# Designing a helical minibinder against RimM

The site on ribosome maturation factor RimM, here from the Bacteroidota/Chlorobiota group, posed a problem of mixed chemistry. Leucines, valines and prolines lay among amides and carboxylates, largely on loops, so a binder had to cover hydrophobic surface without stranding the polar groups beside it. All structures and binding outcomes described here were computed, and none was measured experimentally.

Target sequence: MSNPSPSGFMSIGHIDRAHGLQGEVKVIWELPDPSVIHNQENLVVFLKNNRGDLYPLRVLSIRTENKRNSVLFFVTFDQIANRSQAEAIQHHRLFIDTHLYDDWTHSAPEKNNNYDGFTAFDENGKLIGTIVPTDTPSVQPLVQVATTKGSLLIPLVEPYLVEINTTEQTIQFSNVDNLLDL

Starting binder sequence: SPPKTEKELLQEFWDAYMAASKKAKSLKKKLAVARAFIRGYKRRQRLRRAGEPIDLEGIIEEFIAEAEAINNQ

Backbone model:
């Protein structure tokens, strides 16, 4: 899947919605390893204005809330101090400099199974979805597939893995219906 | 002996999954073992994303016990 980013910048997620009255926003990270976010001093992210130009926002705080099998991230920015300002940036994508992104993702070849963007099919050729970034350790070969019903995590081994086609950028799976309830 | 690294423990978790899956003699059992592994994997992911401490040895032990129960059914 093509997801064009401005030159020199990488998408790292998006703002879902304003939270509370003090300028906090819920952020959905689309990073392989979101834990790096906690260790950043003076983090600056970028949003697009109505003309498509990137402008910076300095992150003041990041906090998390654990909910069952998920983690919610709430972020404040020094330029966003109230709910009205937070609502103005809802649904915007967040970007960072490509060099910082490379540092976060360790773009060195330690990851030998990067199938992000590949299309996943079942044993009958039916579309399952698209493989998306996740923080999978290199020693645990799993992929995360975005489907119409939600996110699906699949081990790249039997009985699930049938074929990886790097030329066509596809992966064929079988027996994945039983993993949808996780 | 020195404490195991996180990478070593992640490898042990994967190896335990592969061993339990190989021992499982039916597709139903293999799928149940995979589901057990994925639950432990997701628990680790959630804790990591939250910046919380991870008892990975405990996660592995829970998986091994669950996989043994599955394979003894």
């Amino acid at each position: 899947m093509s997801n064009p980013s401005p030159s020199g910048f990488m998408s790292i997620g998006h703002i879902d919605r304003a939270h509370g009255l003090q300028g906090e926003v819920k952020v959905i990270w689309e990073l392989p390893d979101p834990s790096v976010i906690h260790n950043q001093e003076n983090l600056v992210v970028f949003l697009k204005n109505n003309r498509g130009d990137l402008y910076p926002l300095r992150v003041l705080s990041i906090r998390t809330e654990n909910k069952r099998n998920s983690v919610l991230f709430f972020v404040t920015f020094d330029q966003i101090a109230n709910r009205s300002q937070a609502e103005a940036i809802q649904h915007h994508r967040l970007f960072i400099d490509t060099h910082l992104y490379d540092d976060w993702t360790h773009s060195a070849p330690e990851k030998n199974n990067n199938y992000d963007g590949f299309t996943a099919f079942d044993e009958n050729g039916k579309l399952i979805g698209t493989i998306v970034p996740t923080d999978t350790p290199s020693v645990q070969p799993l992929v995360q597939v975005a489907t119409t019903k939600g996110s699906l995590l699949i081990p790249l081994v039997e009985p699930y893995l049938v074929e990886i086609n790097t030329t066509e950028q596809t992966i064929q799976f079988s027996n994945v219906d039983n993993l949808l309830d996780l | 002996s020195p404490p195991k690294t996180e990478k070593e423990l992640l490898q042990e978790f994967w190896d335990a999954y592969m061993a339990a899956s190989k021992k499982a003699k039916s597709l139903k059992k293999k799928l149940a073992v995979a589901r057990a592994f994925i639950r432990g994997y997701k628990r680790r992911q959630r804790l990591r994303r939250a910046g919380e401490p991870i008892d990975l040895e405990g996660i592995i032990e829970e998986f091994i016990a669950e996989a043994e129960a599955i394979n003894n059914q």

The 73-residue binder met this surface with two helices. Helix 1 lay along the target's Pro137 to Pro141, Pro155 and Val157, while helix 2 stretched from the target's Pro159 and C-terminal residues across Leu142 and Leu153 to Asp135. Each variant was made from, and compared with, the best design so far, called the working design. All edited positions belong to the binder.

## The face of helix 2

The first variant had phenylalanine in place of Leu10, asparagine in place of Leu27, valine in place of Lys30 and lysine in place of Tyr41, and the calculation strongly disfavored it. No reliable binding arrangement emerged. Tyr41 had hydrogen-bonded to the target's Thr136 and covered its Leu142 and Leu153, a setting probably ill suited to a charge, although both leucines had also made contacts.

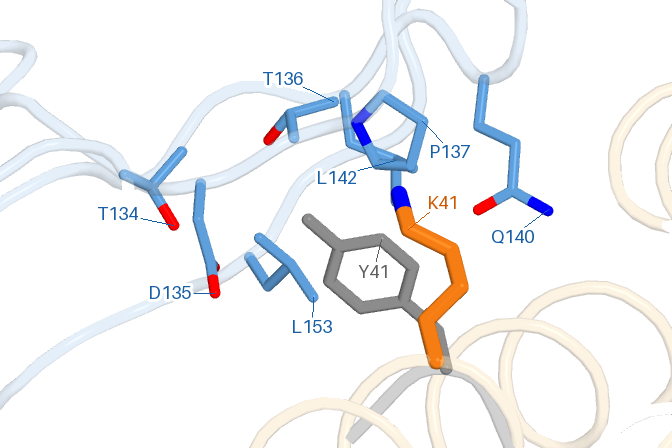
Lysine in place of Tyr41, overlaid on the earlier pose near target Thr136, Leu142 and Leu153, with the old side chain gray, the new one orange and target residues blue. Each close-up shows one of several predicted models, with close polar atoms joined by dashes; the text follows the consensus of the predictions, so the two can differ.

Methionine in place of Arg39, with tyrosine in place of Arg48, was predicted to improve binding. The arginines had only grazed the target's Leu182 and Asp135. In a shifted pose, Met39 rested against Leu182 and Tyr48 against the target's Arg93 and Asp135, suggesting that uncharged side chains covered these edges better. Both edits entered the working design.

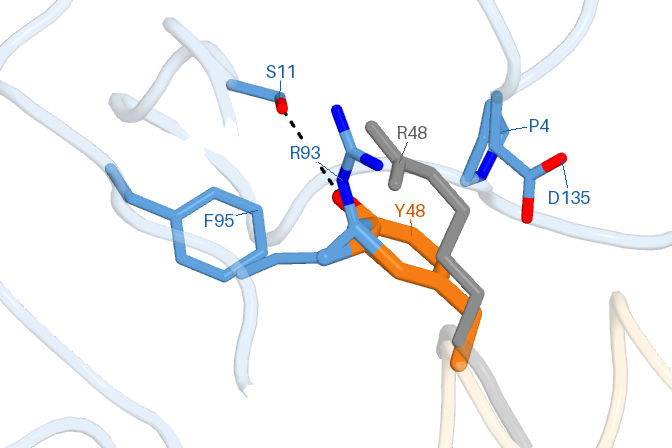
Tyrosine in place of Arg48 near target Arg93, Phe95 and Asp135, with the old binder overlaid on the new pose.

Serine in place of Glu6 and glutamine in place of Phe37 brought a large predicted loss, and the model could not place the binder with confidence. Glu6 had touched the target's His14 but lay near the like charge of its Glu30. Phe37 had covered the target's Leu142, for which an amide was presumably a poor partner.

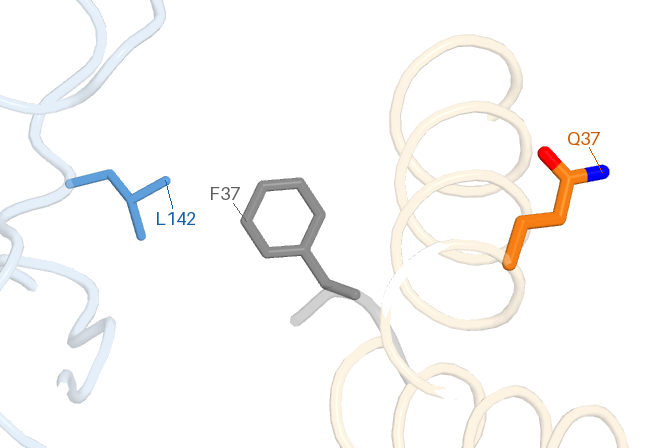
Glutamine in place of Phe37 beside target Leu142, overlaid on the earlier pose.

## Helix 1 and its partners

With glutamate in place of Pro3 and histidine in place of Tyr17, the binder was less likely to bind, by the model. Pro3 had merely brushed the target's Lys26, whereas Tyr17 had lain against its Pro155. Neither replacement kept a steady contact. Proline rings pair well with aromatic faces, and the smaller, more polar histidine may have supplied too little surface.

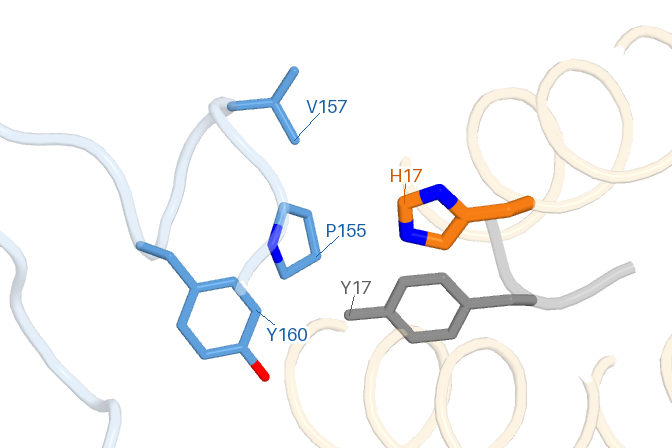
Histidine in place of Tyr17 near target Pro155, Val157 and Tyr160.

Aspartate in place of Tyr17, together with glutamine in place of Glu52, was predicted to impair binding severely, leaving the pose uncertain. Glu52 had hardly reached the target's His91, so the likelier cause was a short carboxylate where a ring had covered the target's Pro155.

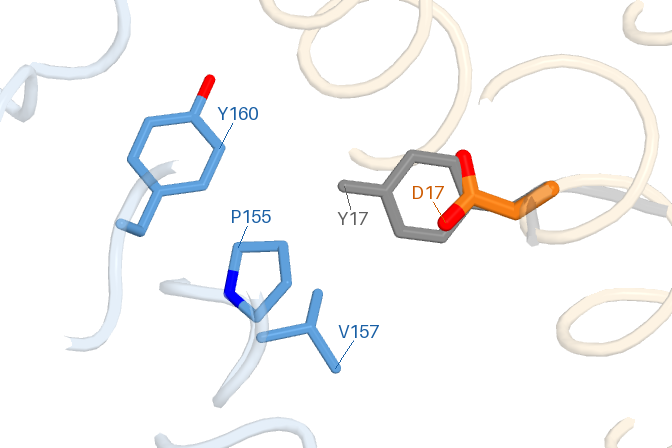
Aspartate in place of Tyr17, overlaid on the earlier pose near target Pro155, Val157 and Tyr160.

A variant with methionine in place of Gln11 and isoleucine in place of Phe37 was predicted to bind far more weakly. Methionine gave up the hydrogen bond from Gln11 to the target's Gln140 and only skimmed its Val139. Isoleucine lost touch with the target's Leu142, hinting that position 37 needed reach or a flat ring as well as hydrophobicity.

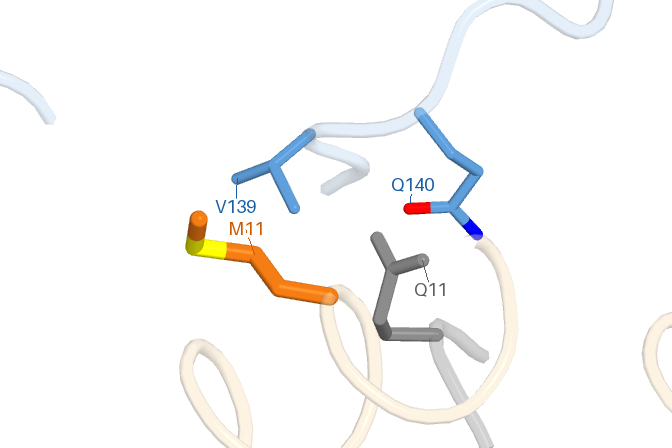
Methionine in place of Gln11 beside target Val139 and Gln140.

## Around the target's Asn178

Lysine in place of Glu6 and glutamate in place of Leu31 were heavily disfavored by the calculation. Lys6 moved from the target's His14 to its Asn39. Glu31 hydrogen-bonded to the target's Asn178 but abandoned the leucine's contacts with Tyr160 and Asn175, and the binder's Arg35 lost a salt bridge to the target's Asp181. Another negative charge may have been unwelcome near this acidic stretch.

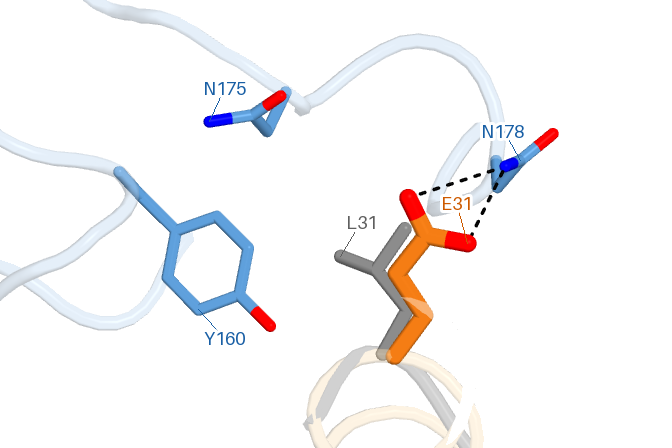
Glutamate in place of Leu31 near target Tyr160, Asn175 and Asn178, with the old binder overlaid on the new pose.

Phenylalanine in place of Tyr17 and lysine in place of Leu31 gave a predicted gain. Phe17 stayed against the target's Pro155, so the hydroxyl appeared dispensable. Lys31 left the target's Tyr160 but kept contact with Asn175 and Asn178, preserved the backbone hydrogen bond to Asn178, and added a salt bridge to Asp177. Its long chain and positive tip plausibly suited this acidic patch. Both edits were carried forward.

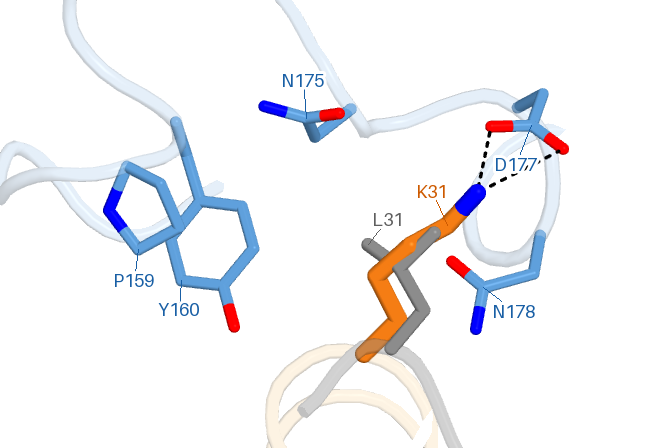
Lysine in place of Leu31 near target Asn175, Asp177 and Asn178.

## Along helix 2 toward the target's Asp135

By the model, lysine in place of Phe37 and asparagine in place of Arg44 made binding much less likely, and no dependable pose was found. Arg44 had only grazed the target's Thr136 and Pro137, so suspicion fell mainly on exchanging the ring over the target's Leu142 for a charge.

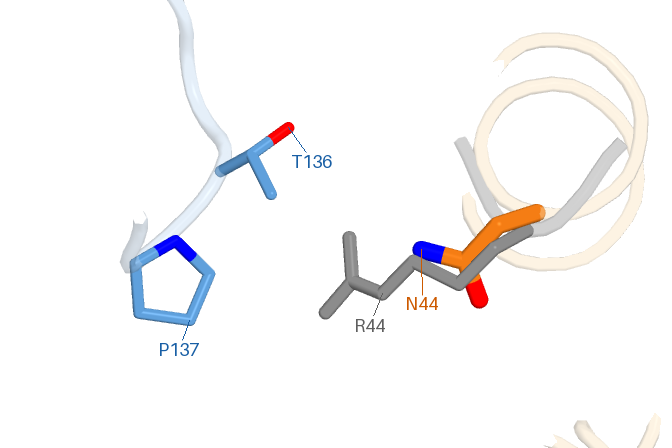
Asparagine in place of Arg44, overlaid on the earlier pose near target Thr136 and Pro137.

The next variant carried asparagine in place of Gln11, valine in place of Ala16, arginine in place of Met39 and arginine in place of Tyr48, and was predicted to bind more weakly. The binder adopted a different pose, with Asn11 hydrogen-bonded to the target's Arg58 instead of Gln140. Position 16 remained out of contact, and neither restored arginine held the target steadily, consistent with the earlier preference for methionine and tyrosine.

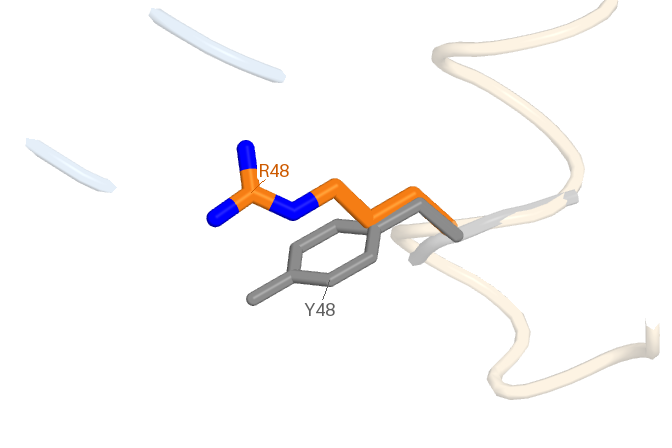
Arginine in place of Tyr48, with the old binder overlaid on the new pose and no target residue near enough to draw.

Alanine in place of Glu6 and histidine in place of Lys42 left predicted binding essentially unchanged, and were not retained. Position 6 stayed at the fringe of the target's Pro137. His42 still touched the target's Leu153 but lost contact with Leu182 and the lysine's hydrogen bonds to the Ser151 and Leu182 backbone. A new hydrogen bond from the binder's Gln45 to the target's Asp135 may have compensated.

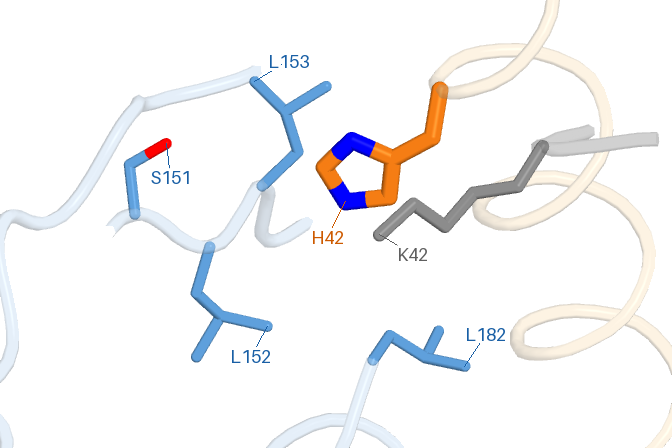
Histidine in place of Lys42 near target Ser151, Leu153 and Leu182.

The calculation disfavored leucine in place of Lys31 combined with tyrosine in place of Arg44. Leucine regained the target's Tyr160 but forfeited the salt bridge to Asp177 and the backbone hydrogen bond to Asn178, while Tyr44 scarcely reached the target's Pro137. New contacts nearby, including the binder's Tyr48 against Pro137, apparently did not make up the difference.

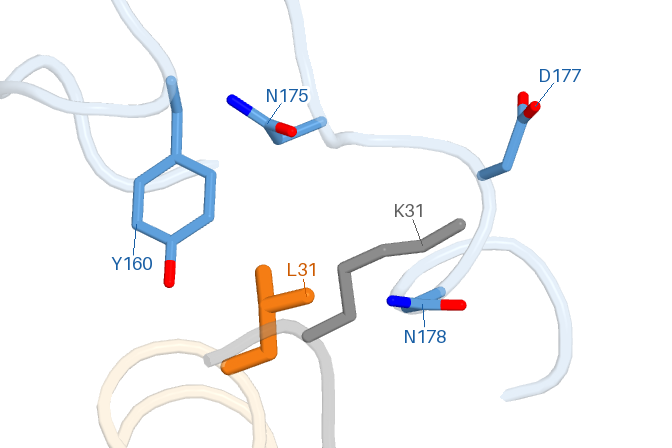
Leucine in place of Lys31 near target Tyr160, Asn175, Asp177 and Asn178.

## The center of the interface and its rim

A large predicted loss followed from proline in place of Glu6, phenylalanine in place of Leu10, phenylalanine in place of Ala34 and tyrosine in place of Arg44. Pro6 and Tyr44 made little or no contact, and Phe10 met the target's Val139 instead of Pro137. Phe34 extended beyond the target's Tyr160 to Pro155 and Leu179, but the binder's Ile38 lost Pro155 and its Gln11 lost the bond to Gln140. The added bulk may have displaced existing interactions.

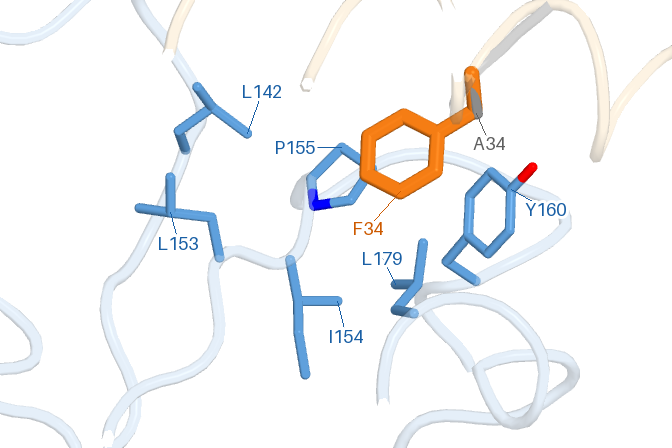
Phenylalanine in place of Ala34 near target Pro155, Tyr160 and Leu179, with the old binder overlaid on the new pose.

Phenylalanine in place of Lys30 and tryptophan in place of Tyr41 were predicted to impair binding sharply. Phe30 lay against the target's Pro159 and Tyr160 but lacked the earlier backbone hydrogen bond to Tyr160. Trp41 kept the target's Leu142 and Leu153 while losing Thr136. The binder's Leu27 and Ile38 also lost contacts, suggesting that the larger rings seated the helix less well.

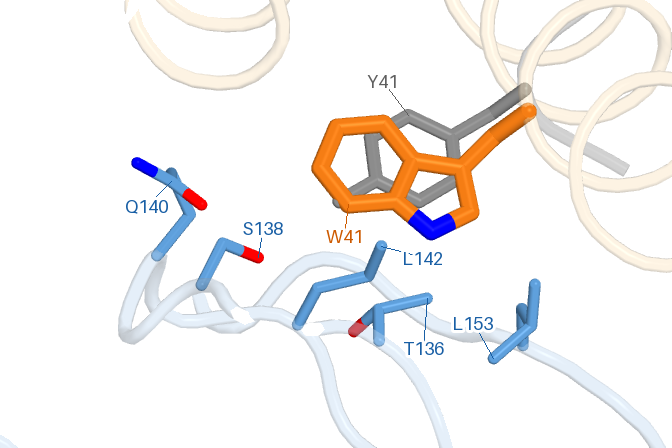
Tryptophan in place of Tyr41 near target Thr136, Leu142 and Leu153.

Aspartate in place of Gln11 and methionine in place of Lys31 made the binder far less likely to bind, by the model. Asp11 still hydrogen-bonded to the target's Gln140, but Met31 merely rested on the target's Asn178, without the salt bridge or backbone hydrogen bond. Those losses may have mattered, as may the added negative charge against an acidic target.

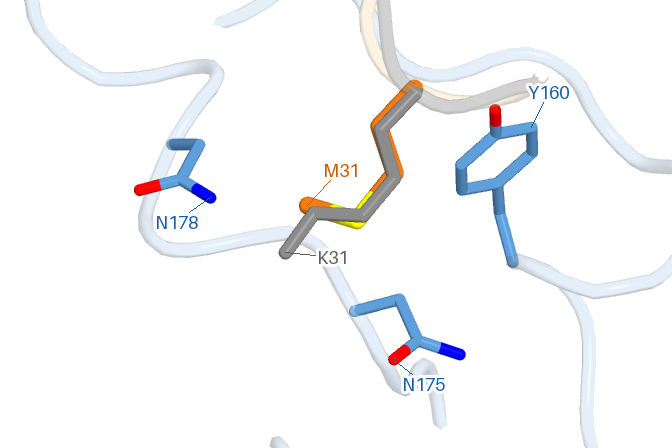
Methionine in place of Lys31 near target Tyr160, Asn175 and Asn178, with the old binder overlaid on the new pose.

A variant combining leucine in place of Glu6, serine in place of Ala34, asparagine in place of Phe37 and histidine in place of Tyr41 was strongly disfavored by the calculation. Its position on the target was unresolved. The helix 2 edits put polar groups where side chains had covered the target's Tyr160, Leu142 and Leu153, probably eroding the hydrophobic center.

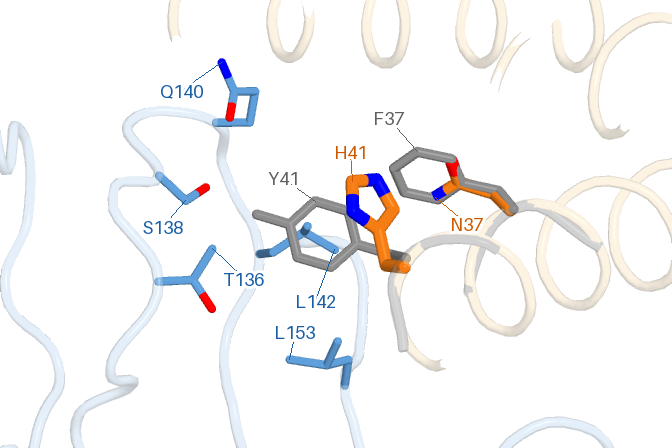
Histidine in place of Tyr41 and asparagine in place of Phe37, overlaid on the earlier pose near target Thr136, Leu142 and Leu153.

With glutamate in place of Lys7, methionine in place of Ser21, arginine in place of Lys22 and tyrosine in place of Phe37, the binder was predicted to bind more tightly. Met21 newly brushed the target's Glu158 and Pro159, and the binder's Phe17 gained the target's Val157. Yet Arg22 made no steady contact, Tyr37 only grazed the target's Leu142, and salt bridges from binder positions 7 and 31 to the target's Glu110 and Asp177 disappeared. The contacts did not readily explain the result. All four edits were kept.

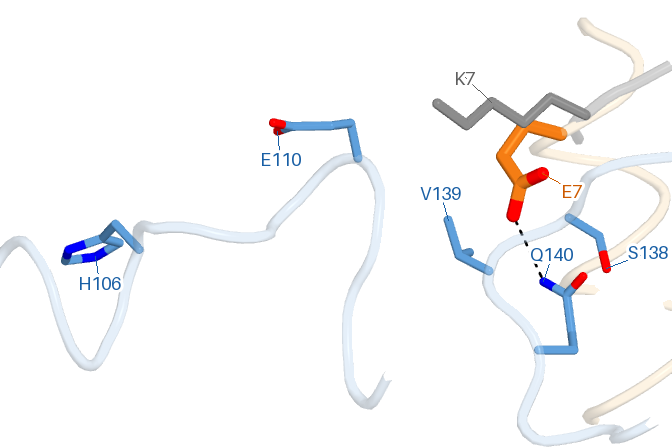
Glutamate in place of Lys7 near target Glu110, Val139 and Gln140.

## What the site asks of a binder

That variant was the best overall, with a confidently modelled interface and much stronger predicted binding than the starting design. It differed from the start by Glu7, Phe17, Met21, Arg22, Lys31, Tyr37, Met39 and Tyr48.

Final binder sequence: SPPKTEEELLQEFWDAFMAAMRKAKSLKKKKAVARAYIMGYKRRQRLYRAGEPIDLEGIIEEFIAEAEAINNQ

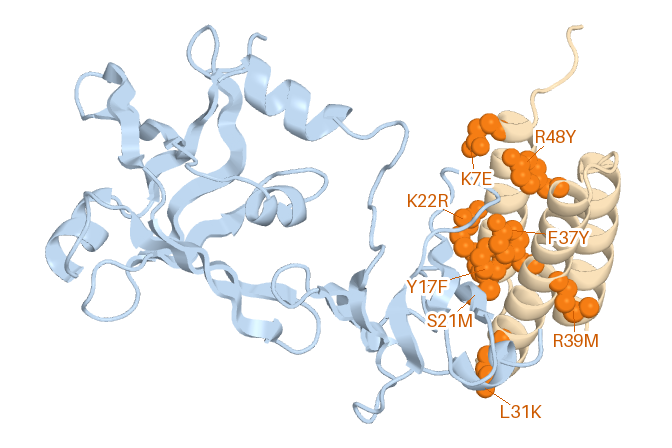
The final complex, with the target pale blue, the binder pale orange and side chains that differ from the start as orange spheres.

Because edits always came in groups, preferences at single positions remained inferences. The predictions favored a hydrophobic center, with phenylalanine or tyrosine at binder positions 17 and 37, facing the target's Pro155 and Leu142, and tyrosine at 41 over the target's Leu142 and Leu153. The binder's Trp14, Met18 and Ile38, never varied, covered the target's Pro141, Val157 and Leu153 respectively, while a small alanine at 34 met the target's Tyr160.

At the rim, the predictions favored glutamine at 11 for the target's Gln140, lysine at 31 beside its Asn178, and the pairing of methionine at 39 with tyrosine at 48, against its Leu182 and Asp135. The unedited Arg35 and Arg49 formed salt bridges with the target's Asp181 and Asp135, and position 42 appeared to tolerate histidine as well as lysine. The calculation disfavored variants with charged or small polar residues at 17, 37 or 41, isoleucine at 37, glutamate or methionine at 31, or larger rings at 30, 34 or 41.